# Fitting a minibinder to a mixed polar and nonpolar surface

A site that mixes charged side chains with nonpolar patches poses a chemical problem: a binder must cover the greasy surface without stripping water from charges that then have no partner. Here the site lies on bis(5'-nucleosyl)-tetraphosphatase (symmetrical) from Poribacteria bacterium. All structures and outcomes are computed predictions, not binding measurements.

Target sequence: MTLSKPFSVNRKLKSAFPTLTELRKHSKSIEIQRYLSEKLASERFDHVLSVQETSVALARCHNADVWKTNLAALLHDVVKWMSDDQLYTAAARYEIELDPIEKIMPALLHAIVGVKYAIELFDVTDLDVLEAIRNHTTGNASMGITAKLIYVADFAEPTREYKEAAQVRKLAETQLEQAVHNVARYKIDFLLQKGWIIHPNTIHTYNSTLANITF

Starting binder: MSEAERARFRRLRVEFYALFGDFVLEAVAAGEEDPEVFRAYKAAHARALFGPDGAEKLRRMSEEYSEPY

Backbone model:
């Protein structure tokens, strides 16, 4: 979190103004992109850049903070290069308490460990950015707008080949809550079809975004 | 795979990661830092649960099941 910066400086030029090109040329973005290009397979790196572009465009649609969105997008898969054993090792070294489902689903761990890497390697302190990284796999009830934008963009960015991606991407321009709900529904449908474990946070994401339900 | 085989694989995968995750967490807490120890344990345990090609079988099925994440 960038707690040292007062808000008074940016009222008129709030993060909704920076172009994607300007966001990508920021020294912090360059630092993160360099790390990702060295660590991630090229296809995964392209996915991260596509999430960045998609989520920033959606942030503008909703007058959300584009810098926070850019940062969360770049970092959401920051440790996606890690194998299962590396993820468990990192969780132990950071003394992360994993819930019983997380312990047996290493696919969820890159979001959890990624928070620690974002803090330690890139000096990220913004809680909205960290929330977006943490929850981008399962979602959660009561996600802030940055986390919702990353959750949706991760599913719906244009390199995804399933047709639901384009549908969610279009819907998200005007109905972000419904887009979040649809992503959770599609993930639940997939997990049910495979007979896989559903993390409770994905159920919370689905329930908390039903029309006319407040948590 | 048949539905019975998929159901059996799901149960064994849960068992595999429960044991492997606990092993890594406990070993790191005790000071183990050599990644080859973890890779060797993973390979041996996958063979024990899934047979001689168990590591490859686990990898292929885990990729399919990790798709939404």
């Amino acid at each position: 979190m960038t707690l040292s910066k007062p808000f008074s400086v940016n009222r008129k030029l709030k993060s909704a103004f920076p172009t994607l090109t300007e966001l990508r040329k920021h020294s912090k973005s360059i630092e993160i992109q360099r790390y990702l290009s060295e660590k991630l397979a090229s296809e995964r790196f392209d996915h991260v850049l596509s999430v960045q572009e998609t989520s920033v465009a959606l942030a503008r649609c909703h007058n959300a903070d584009v810098w926070k969105t850019n940062l969360a997008a770049l970092l959401h898969d920051v440790v996606k290069w890690m194998s299962d054993d590396q993820l468990y090792t990192a969780a132990a070294r950071y003394e992360i308490e994993l819930d019983p489902i997380e312990k047996i689903m290493p696919a969820l761990l890159h979001a959890i460990v990624g928070v620690k890497y974002a803090i330690e390697l890139f000096d990220v302190t913004d809680l909205d950015v960290l929330e977006a990284i943490r929850n981008h796999t399962t979602g959660n009830a009561s996600m802030g707008i940055t986390a919702k934008l990353i959750y949706v963009a991760d599913f719906a960015e244009p390199t995804r080949e399933y047709k639901e991606a384009a549908q969610v991407r279009k819907l998200a321009e005007t109905q972000l809550e419904q887009a979040v709900h649809n992503v959770a529904r599609y993930k639940i449908d997939f997990l049910l079809q495979k007979g896989w474990i559903i993390h409770p946070n994905t159920i919370h994401t689905y329930n908390s975004t039903l029309a006319n339900i407040t948590f | 795979m048949s539905e019975a085989e998929r159901a059996r694989f799901r149960r064994l995968r849960v068992e595999f990661y429960a044991l492997f995750g606990d092993f890594v967490l406990e070993a790191v807490a005790a000071g183990e830092e050599d990644p080859e120890v973890f890779r060797a344990y993973k390979a041996a345990h996958a063979r024990a649960l899934f047979g001689p090609d168990g590591a490859e079988k686990l990898r292929r099925m885990s990729e399919e099941y990790s798709e939404p994440y």

The binder has 69 residues, and every target residue discussed has a higher number. Each variant is built on the baseline, the best design so far.

## Variant 1

Binder Arg13, in helix 1, rests against target Trp196. Would p.Arg13Tyr cost the binder grip?

No, its predicted grip tightens, and this becomes the baseline. Tyr13 still meets Trp196, perhaps fitting better as one aromatic ring against another, and the binder's tail gains contacts with target Thr138, Leu191 and His199.

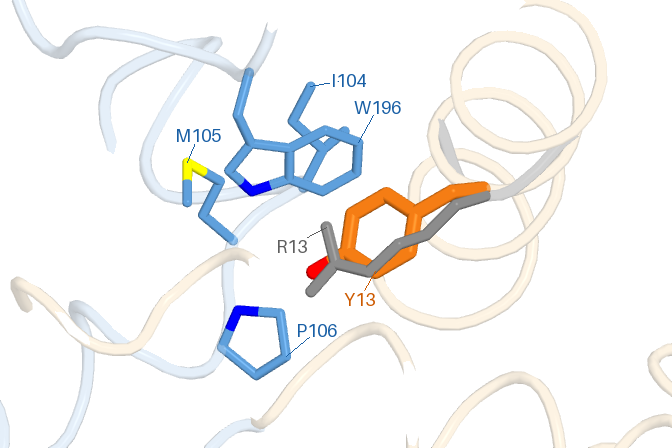
p.Arg13Tyr, with the old side chain gray, the new one orange and target residues, including Ile104 and Trp196, blue. Here and below, any dashes link polar atoms that lie close in one sampled model; only those that persist from model to model count as bonds in the text.

## Variant 2

Binder Tyr13 touches Trp196, while Tyr17, a turn along, hydrogen-bonds to target Asp84 and contacts Tyr88, Ile104 and Pro106. Is p.Tyr13Arg with p.Tyr17Phe predicted to bind more strongly?

No, it is predicted to bind far more weakly. Arg13 leaves Trp196, and Phe17 keeps the packing without the hydrogen bond. The drop exceeds the earlier gain at position 13, suggesting that the Tyr17 hydroxyl also matters.

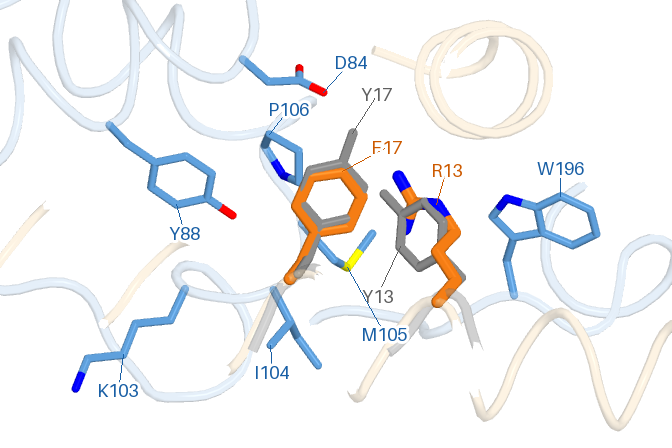
p.Tyr17Phe and p.Tyr13Arg with target Asp84, Tyr88, Ile104 and Trp196.

## Variant 3

Further along helix 1, Val24 meets target Tyr88 and Thr89, and Leu25 meets Ala92. Would you expect p.Val24Ile with p.Leu25Met to loosen the hold?

No, the modelled hold tightens, and both changes are kept. Ile24 additionally reaches Asp85, while Met25 stays on Ala92. Fuller packing may explain the gain, though neither change is tested alone.

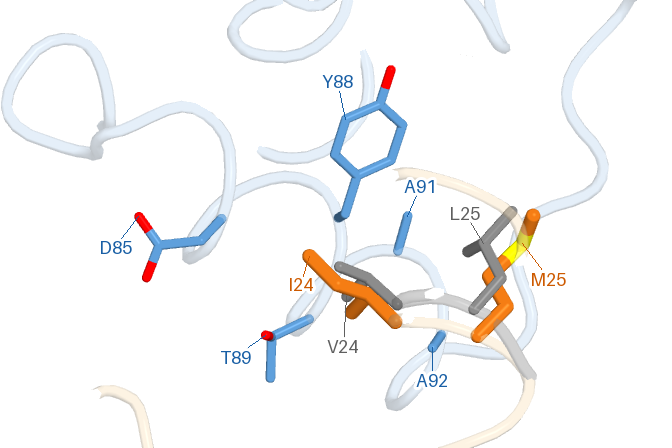
p.Val24Ile and p.Leu25Met with target Asp85, Tyr88, Thr89 and Ala92.

## Variant 4

Binder Lys42, in helix 2, forms a salt bridge with target Asp84. Does p.Lys42Tyr enhance affinity over the baseline?

No, predicted affinity is greatly diminished, and the binder cannot be placed reliably. A likely cause is that bulky, neutral tyrosine cannot balance the aspartate's charge.

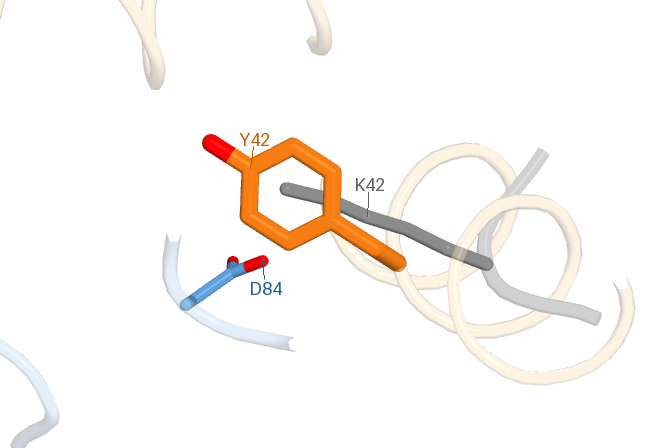
p.Lys42Tyr laid onto the earlier design's pose, with target Asp84.

## Variant 5

Neither Leu19 nor Ala27, in helix 1, touches the target consistently. Do p.Leu19Arg and p.Ala27Leu make a better or a worse binder?

Neither: predicted binding is comparable, so the baseline stands. Both new side chains also stay off the interface, which probably explains the tolerance.

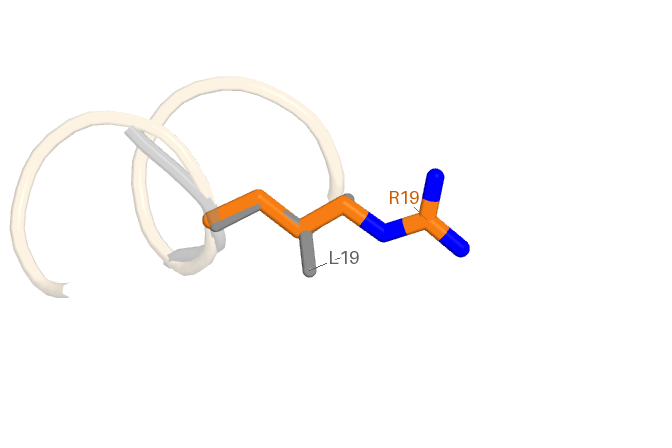
p.Leu19Arg, with no target residue near enough to draw.

## Variant 6

Binder Phe20, within helix 1, lies against target Asp85 and Tyr88. Relative to the baseline, is p.Phe20Pro tighter or looser?

It is computed to be far looser. Pro20 only grazes Lys103 and Ile104, binder Tyr17 loses Tyr88, and the Lys42 salt bridge breaks. Proline lacks a backbone amide hydrogen and may distort this stretch of helix.

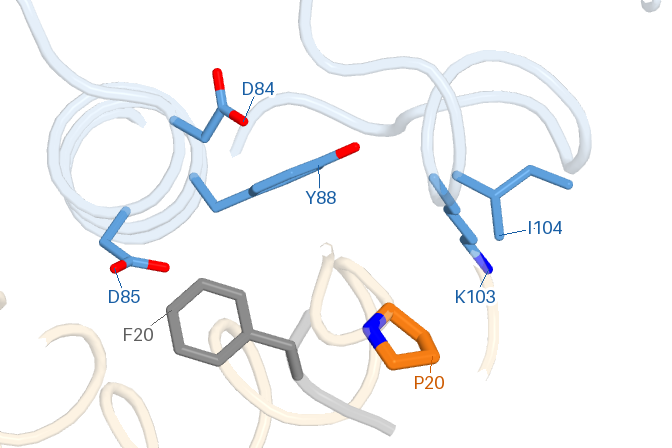
p.Phe20Pro with target Asp85, Tyr88, Lys103 and Ile104.

## Variant 7

In helix 1, Glu5 has no steady partner and Val14 touches target Ile104; in the tail, Glu67 touches Phe190. Would p.Glu5Asp, p.Val14Pro and p.Glu67Ala together weaken the grip?

No, the predicted grip stays about the same, and the changes are set aside. Ala67 retains Phe190, Pro14 just brushes Ile104, and binder Arg10 loses its hydrogen bond to Gly195. Proline seems easier to accommodate here than at position 20.

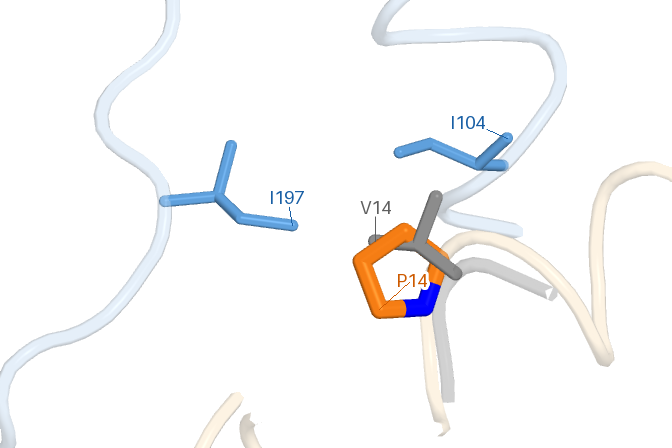
p.Val14Pro with target Ile104 and Ile197.

## Variant 8

Binder Arg6 skims target Lys194, Tyr13 meets Trp196, and Glu67 meets Phe190. Are p.Arg6Lys, p.Tyr13Arg and p.Glu67Arg predicted to strengthen binding?

No, modelled binding is much weaker. None of the new residues holds a steady contact. Losing the aromatic pairing at position 13 plausibly contributes, but its share is unresolved.

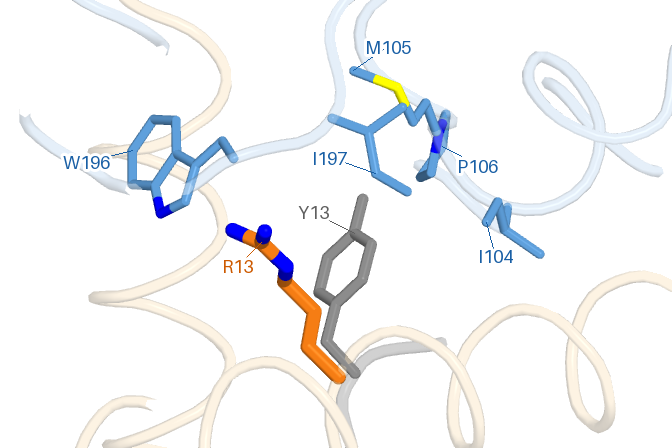
p.Tyr13Arg with target Ile104, Trp196 and Ile197.

## Variant 9

Binder Val14 and Glu67 touch Ile104 and Phe190 respectively, while His45, in helix 2, has no regular target partner. Would you expect p.Val14Pro, p.His45Leu and p.Glu67Ala to loosen the hold?

No, the predicted hold tightens, and all three enter the baseline. Pro14 and Ala67 keep those partners, and Leu45 stays off the interface. This differs from variant 7 only at positions 5 and 45, so direct contacts do not explain the gain; leucine might stabilize helix 2.

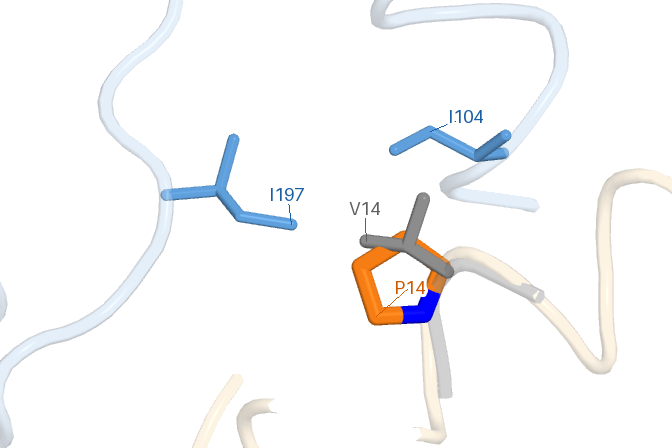
p.Val14Pro beside target Ile104 and Ile197.

## Variant 10

Binder Phe9 and Arg10 both touch Trp196, and Arg10 also touches Gly195. Terminal Tyr69 nestles among target Met105, Leu108, Thr137, Thr138 and Leu191, hydrogen-bonding to the backbone of Ile197 and His199. Do p.Phe9Ser, p.Arg10Lys and p.Tyr69Gln enhance affinity?

No, computed affinity is diminished. Lys10 keeps Trp196 and hydrogen-bonds to the Lys194 backbone, but Ser9 disengages and Gln69 makes only glancing contacts. Losing either aromatic ring, or both, could be responsible.

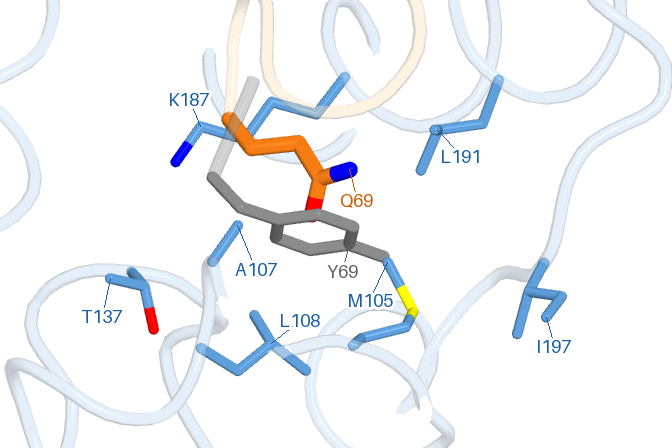
p.Tyr69Gln with target Met105, Leu108, Thr137 and Leu191.

## Variant 11

Binder Phe20 now covers target Asp84, Asp85 and Tyr88. Does p.Phe20Leu make a better or a worse binder?

Neither: the prediction is comparable, and Phe20 stays. Leu20 keeps only Tyr88, while binder Lys42 gains a salt bridge to Asp85. A helix-friendly nonpolar side chain apparently suffices here.

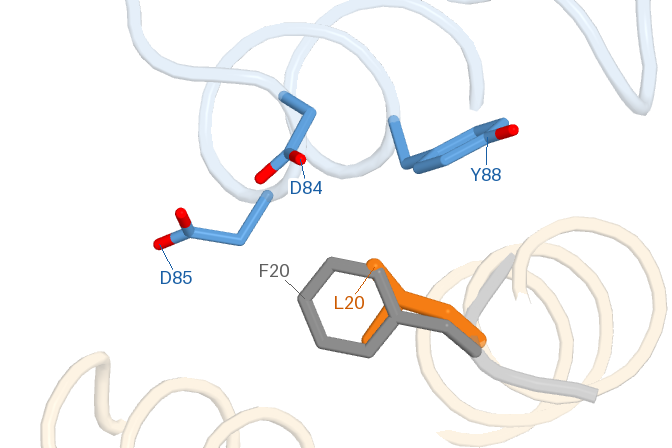
p.Phe20Leu with target Asp84, Asp85 and Tyr88.

## Variant 12

Binder Tyr13 contacts Trp196 and Ile197, Phe38 in helix 2 contacts Asp85, and Tyr69 occupies its pocket. With p.Tyr13Glu, p.Phe38Leu and p.Tyr69Leu, is binding tighter or looser?

It is predicted to be much looser. Only marginal contacts remain at these positions: Glu13 with Trp196, Leu38 with Thr89 and Leu69 with Lys187. Lost ring packing is a likely cause, though no single change can be blamed.

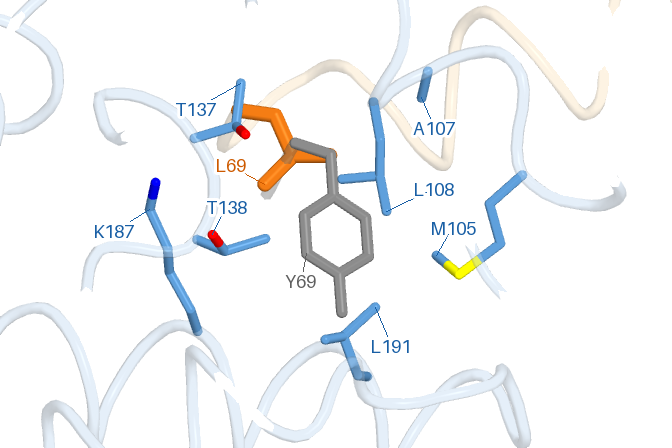
p.Tyr69Leu with target Met105, Leu108, Lys187 and Leu191.

## Variant 13

Binder Met25 lies on target Tyr88 and Ala92, with Tyr13 on Trp196 and Tyr69 in its pocket. Would p.Tyr13Gln, p.Met25Arg and p.Tyr69Val cost grip?

Yes, the modelled grip loosens sharply. Gln13 hardly reaches Trp196, Arg25 sits near positively charged Lys103, and Val69 shifts toward Phe155, Arg160 and Tyr162. Repulsion may compound the lost packing.

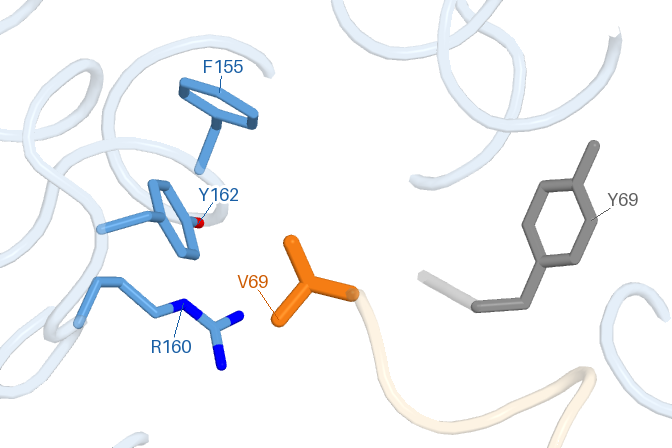
p.Tyr69Val, the old binder laid onto the new pose, with target Phe155, Arg160 and Tyr162.

## Variant 14

In the binder's tail, Pro68 contacts target Lys187, Phe190 and Leu191, and its backbone hydrogen-bonds to Lys187. Is p.Pro68Lys predicted to bind more strongly?

No, weaker binding is expected. Lys68 meets Tyr162 and Phe190 but gives up Lys187 and Leu191. Proline's rigid ring probably positions the tail, and lysine may be unwelcome beside another lysine.

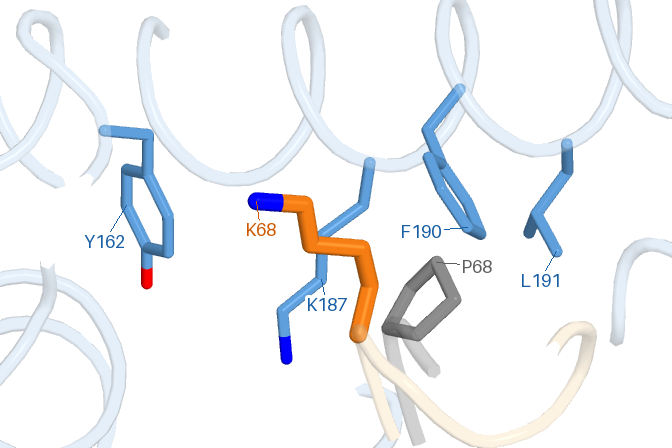
p.Pro68Lys with target Tyr162, Lys187, Phe190 and Leu191.

## Variant 15

Binder Ile24 touches Asp85, Tyr88 and Thr89, and loop residue Glu33 forms a salt bridge with target Arg93. Does p.Ile24Phe with p.Glu33Gln enhance affinity?

No, predicted affinity falls steeply. Phe24 keeps the same neighbours, but the salt bridge disappears and binder Val28 loses Thr89. Crowding, lost charge pairing or both could account for this.

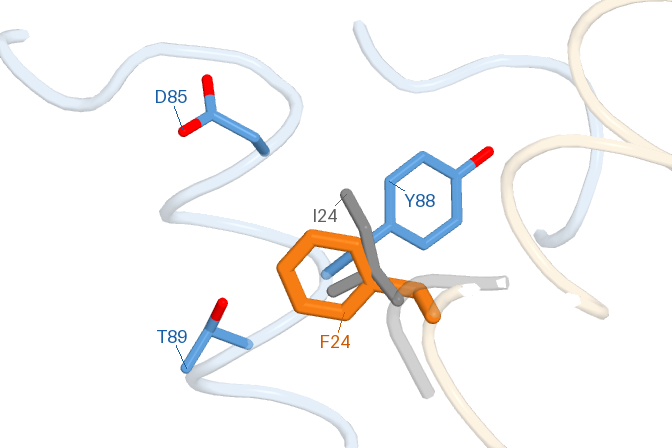
p.Ile24Phe with target Asp85, Tyr88 and Thr89.

## Variant 16

Along helix 1, Tyr13 meets Trp196 and Ile197, Tyr17 hydrogen-bonds to Asp84 beside Tyr88, and Val28 touches Thr89 and Ala92. Would you expect p.Tyr13Met, p.Tyr17Met and p.Val28Tyr to loosen the hold?

Yes, the computed hold loosens greatly. Met13 loses Ile197, and Met17 loses Asp84 and Tyr88. Tyr28 reaches Arg93, whose salt bridge with binder Glu33 breaks. Lost polar pairings may contribute, but the effects cannot be separated.

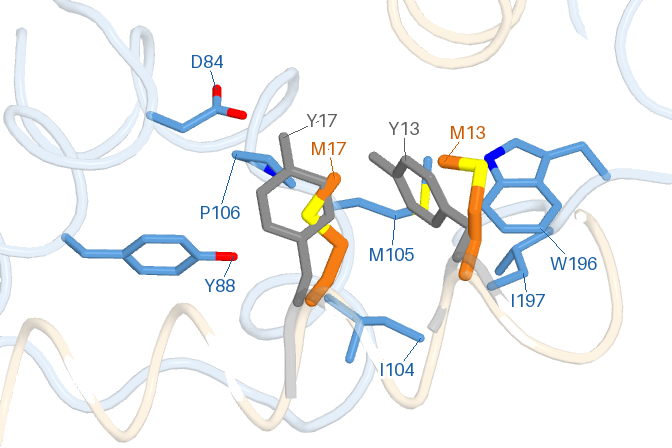
p.Tyr17Met and p.Tyr13Met with target Asp84, Tyr88, Ile104 and Trp196.

## Variant 17

Binder Ile24 sits against the target helix bearing Asp85, Tyr88 and Thr89. Does p.Ile24Ser make a better or a worse binder?

A far worse binder is predicted, with no dependable placement on the target. Small, polar serine probably cannot supply the nonpolar packing this spot needs.

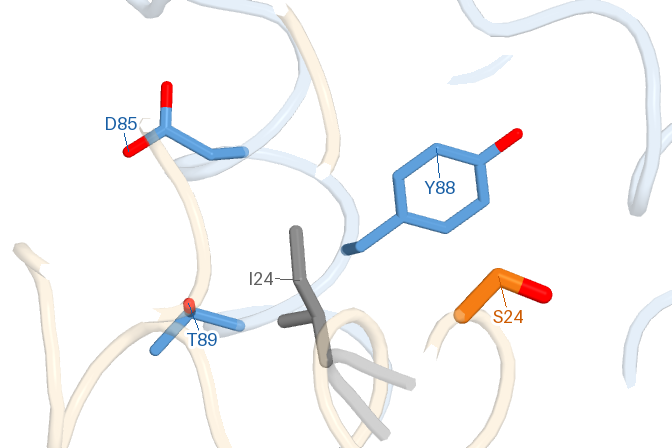
p.Ile24Ser laid onto the earlier design's pose, with target Asp85, Tyr88 and Thr89.

## What this target wants

The best design is variant 9, predicted to bind far better than the start. It carries p.Arg13Tyr, p.Val14Pro, p.Val24Ile, p.Leu25Met, p.His45Leu and p.Glu67Ala.

Final binder: MSEAERARFRRLYPEFYALFGDFIMEAVAAGEEDPEVFRAYKAALARALFGPDGAEKLRRMSEEYSAPY

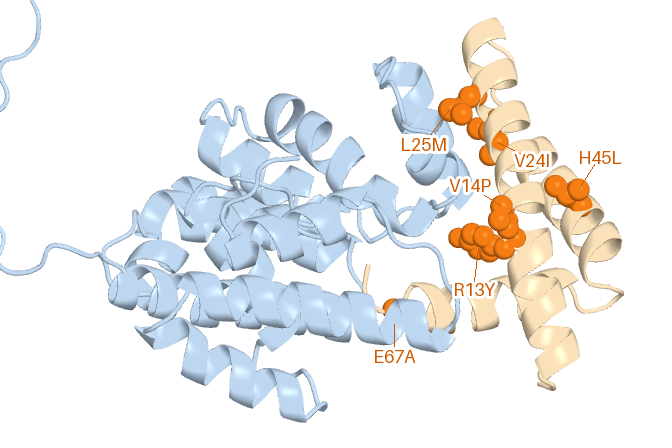
The final complex, with the target pale blue, the binder pale orange and side chains that differ from the start as orange spheres.

On binder helix 1, the predictions favor tyrosine at 13 against target Trp196, tyrosine at 17 hydrogen-bonded to Asp84, phenylalanine or leucine at 20 against Tyr88, and a medium-sized nonpolar residue such as isoleucine at 24. Elsewhere they favor Lys42 opposite target Asp84 and Pro68 in the tail. Binder Met25 on Ala92, Glu33 opposite Arg93 and Tyr69 in its largely nonpolar pocket also look favorable, though that evidence comes only from combined changes.

The predictions argue against proline at 20, serine at 24, tyrosine at 42 and lysine at 68, and, less directly, against trading the interface tyrosines for non-aromatic side chains.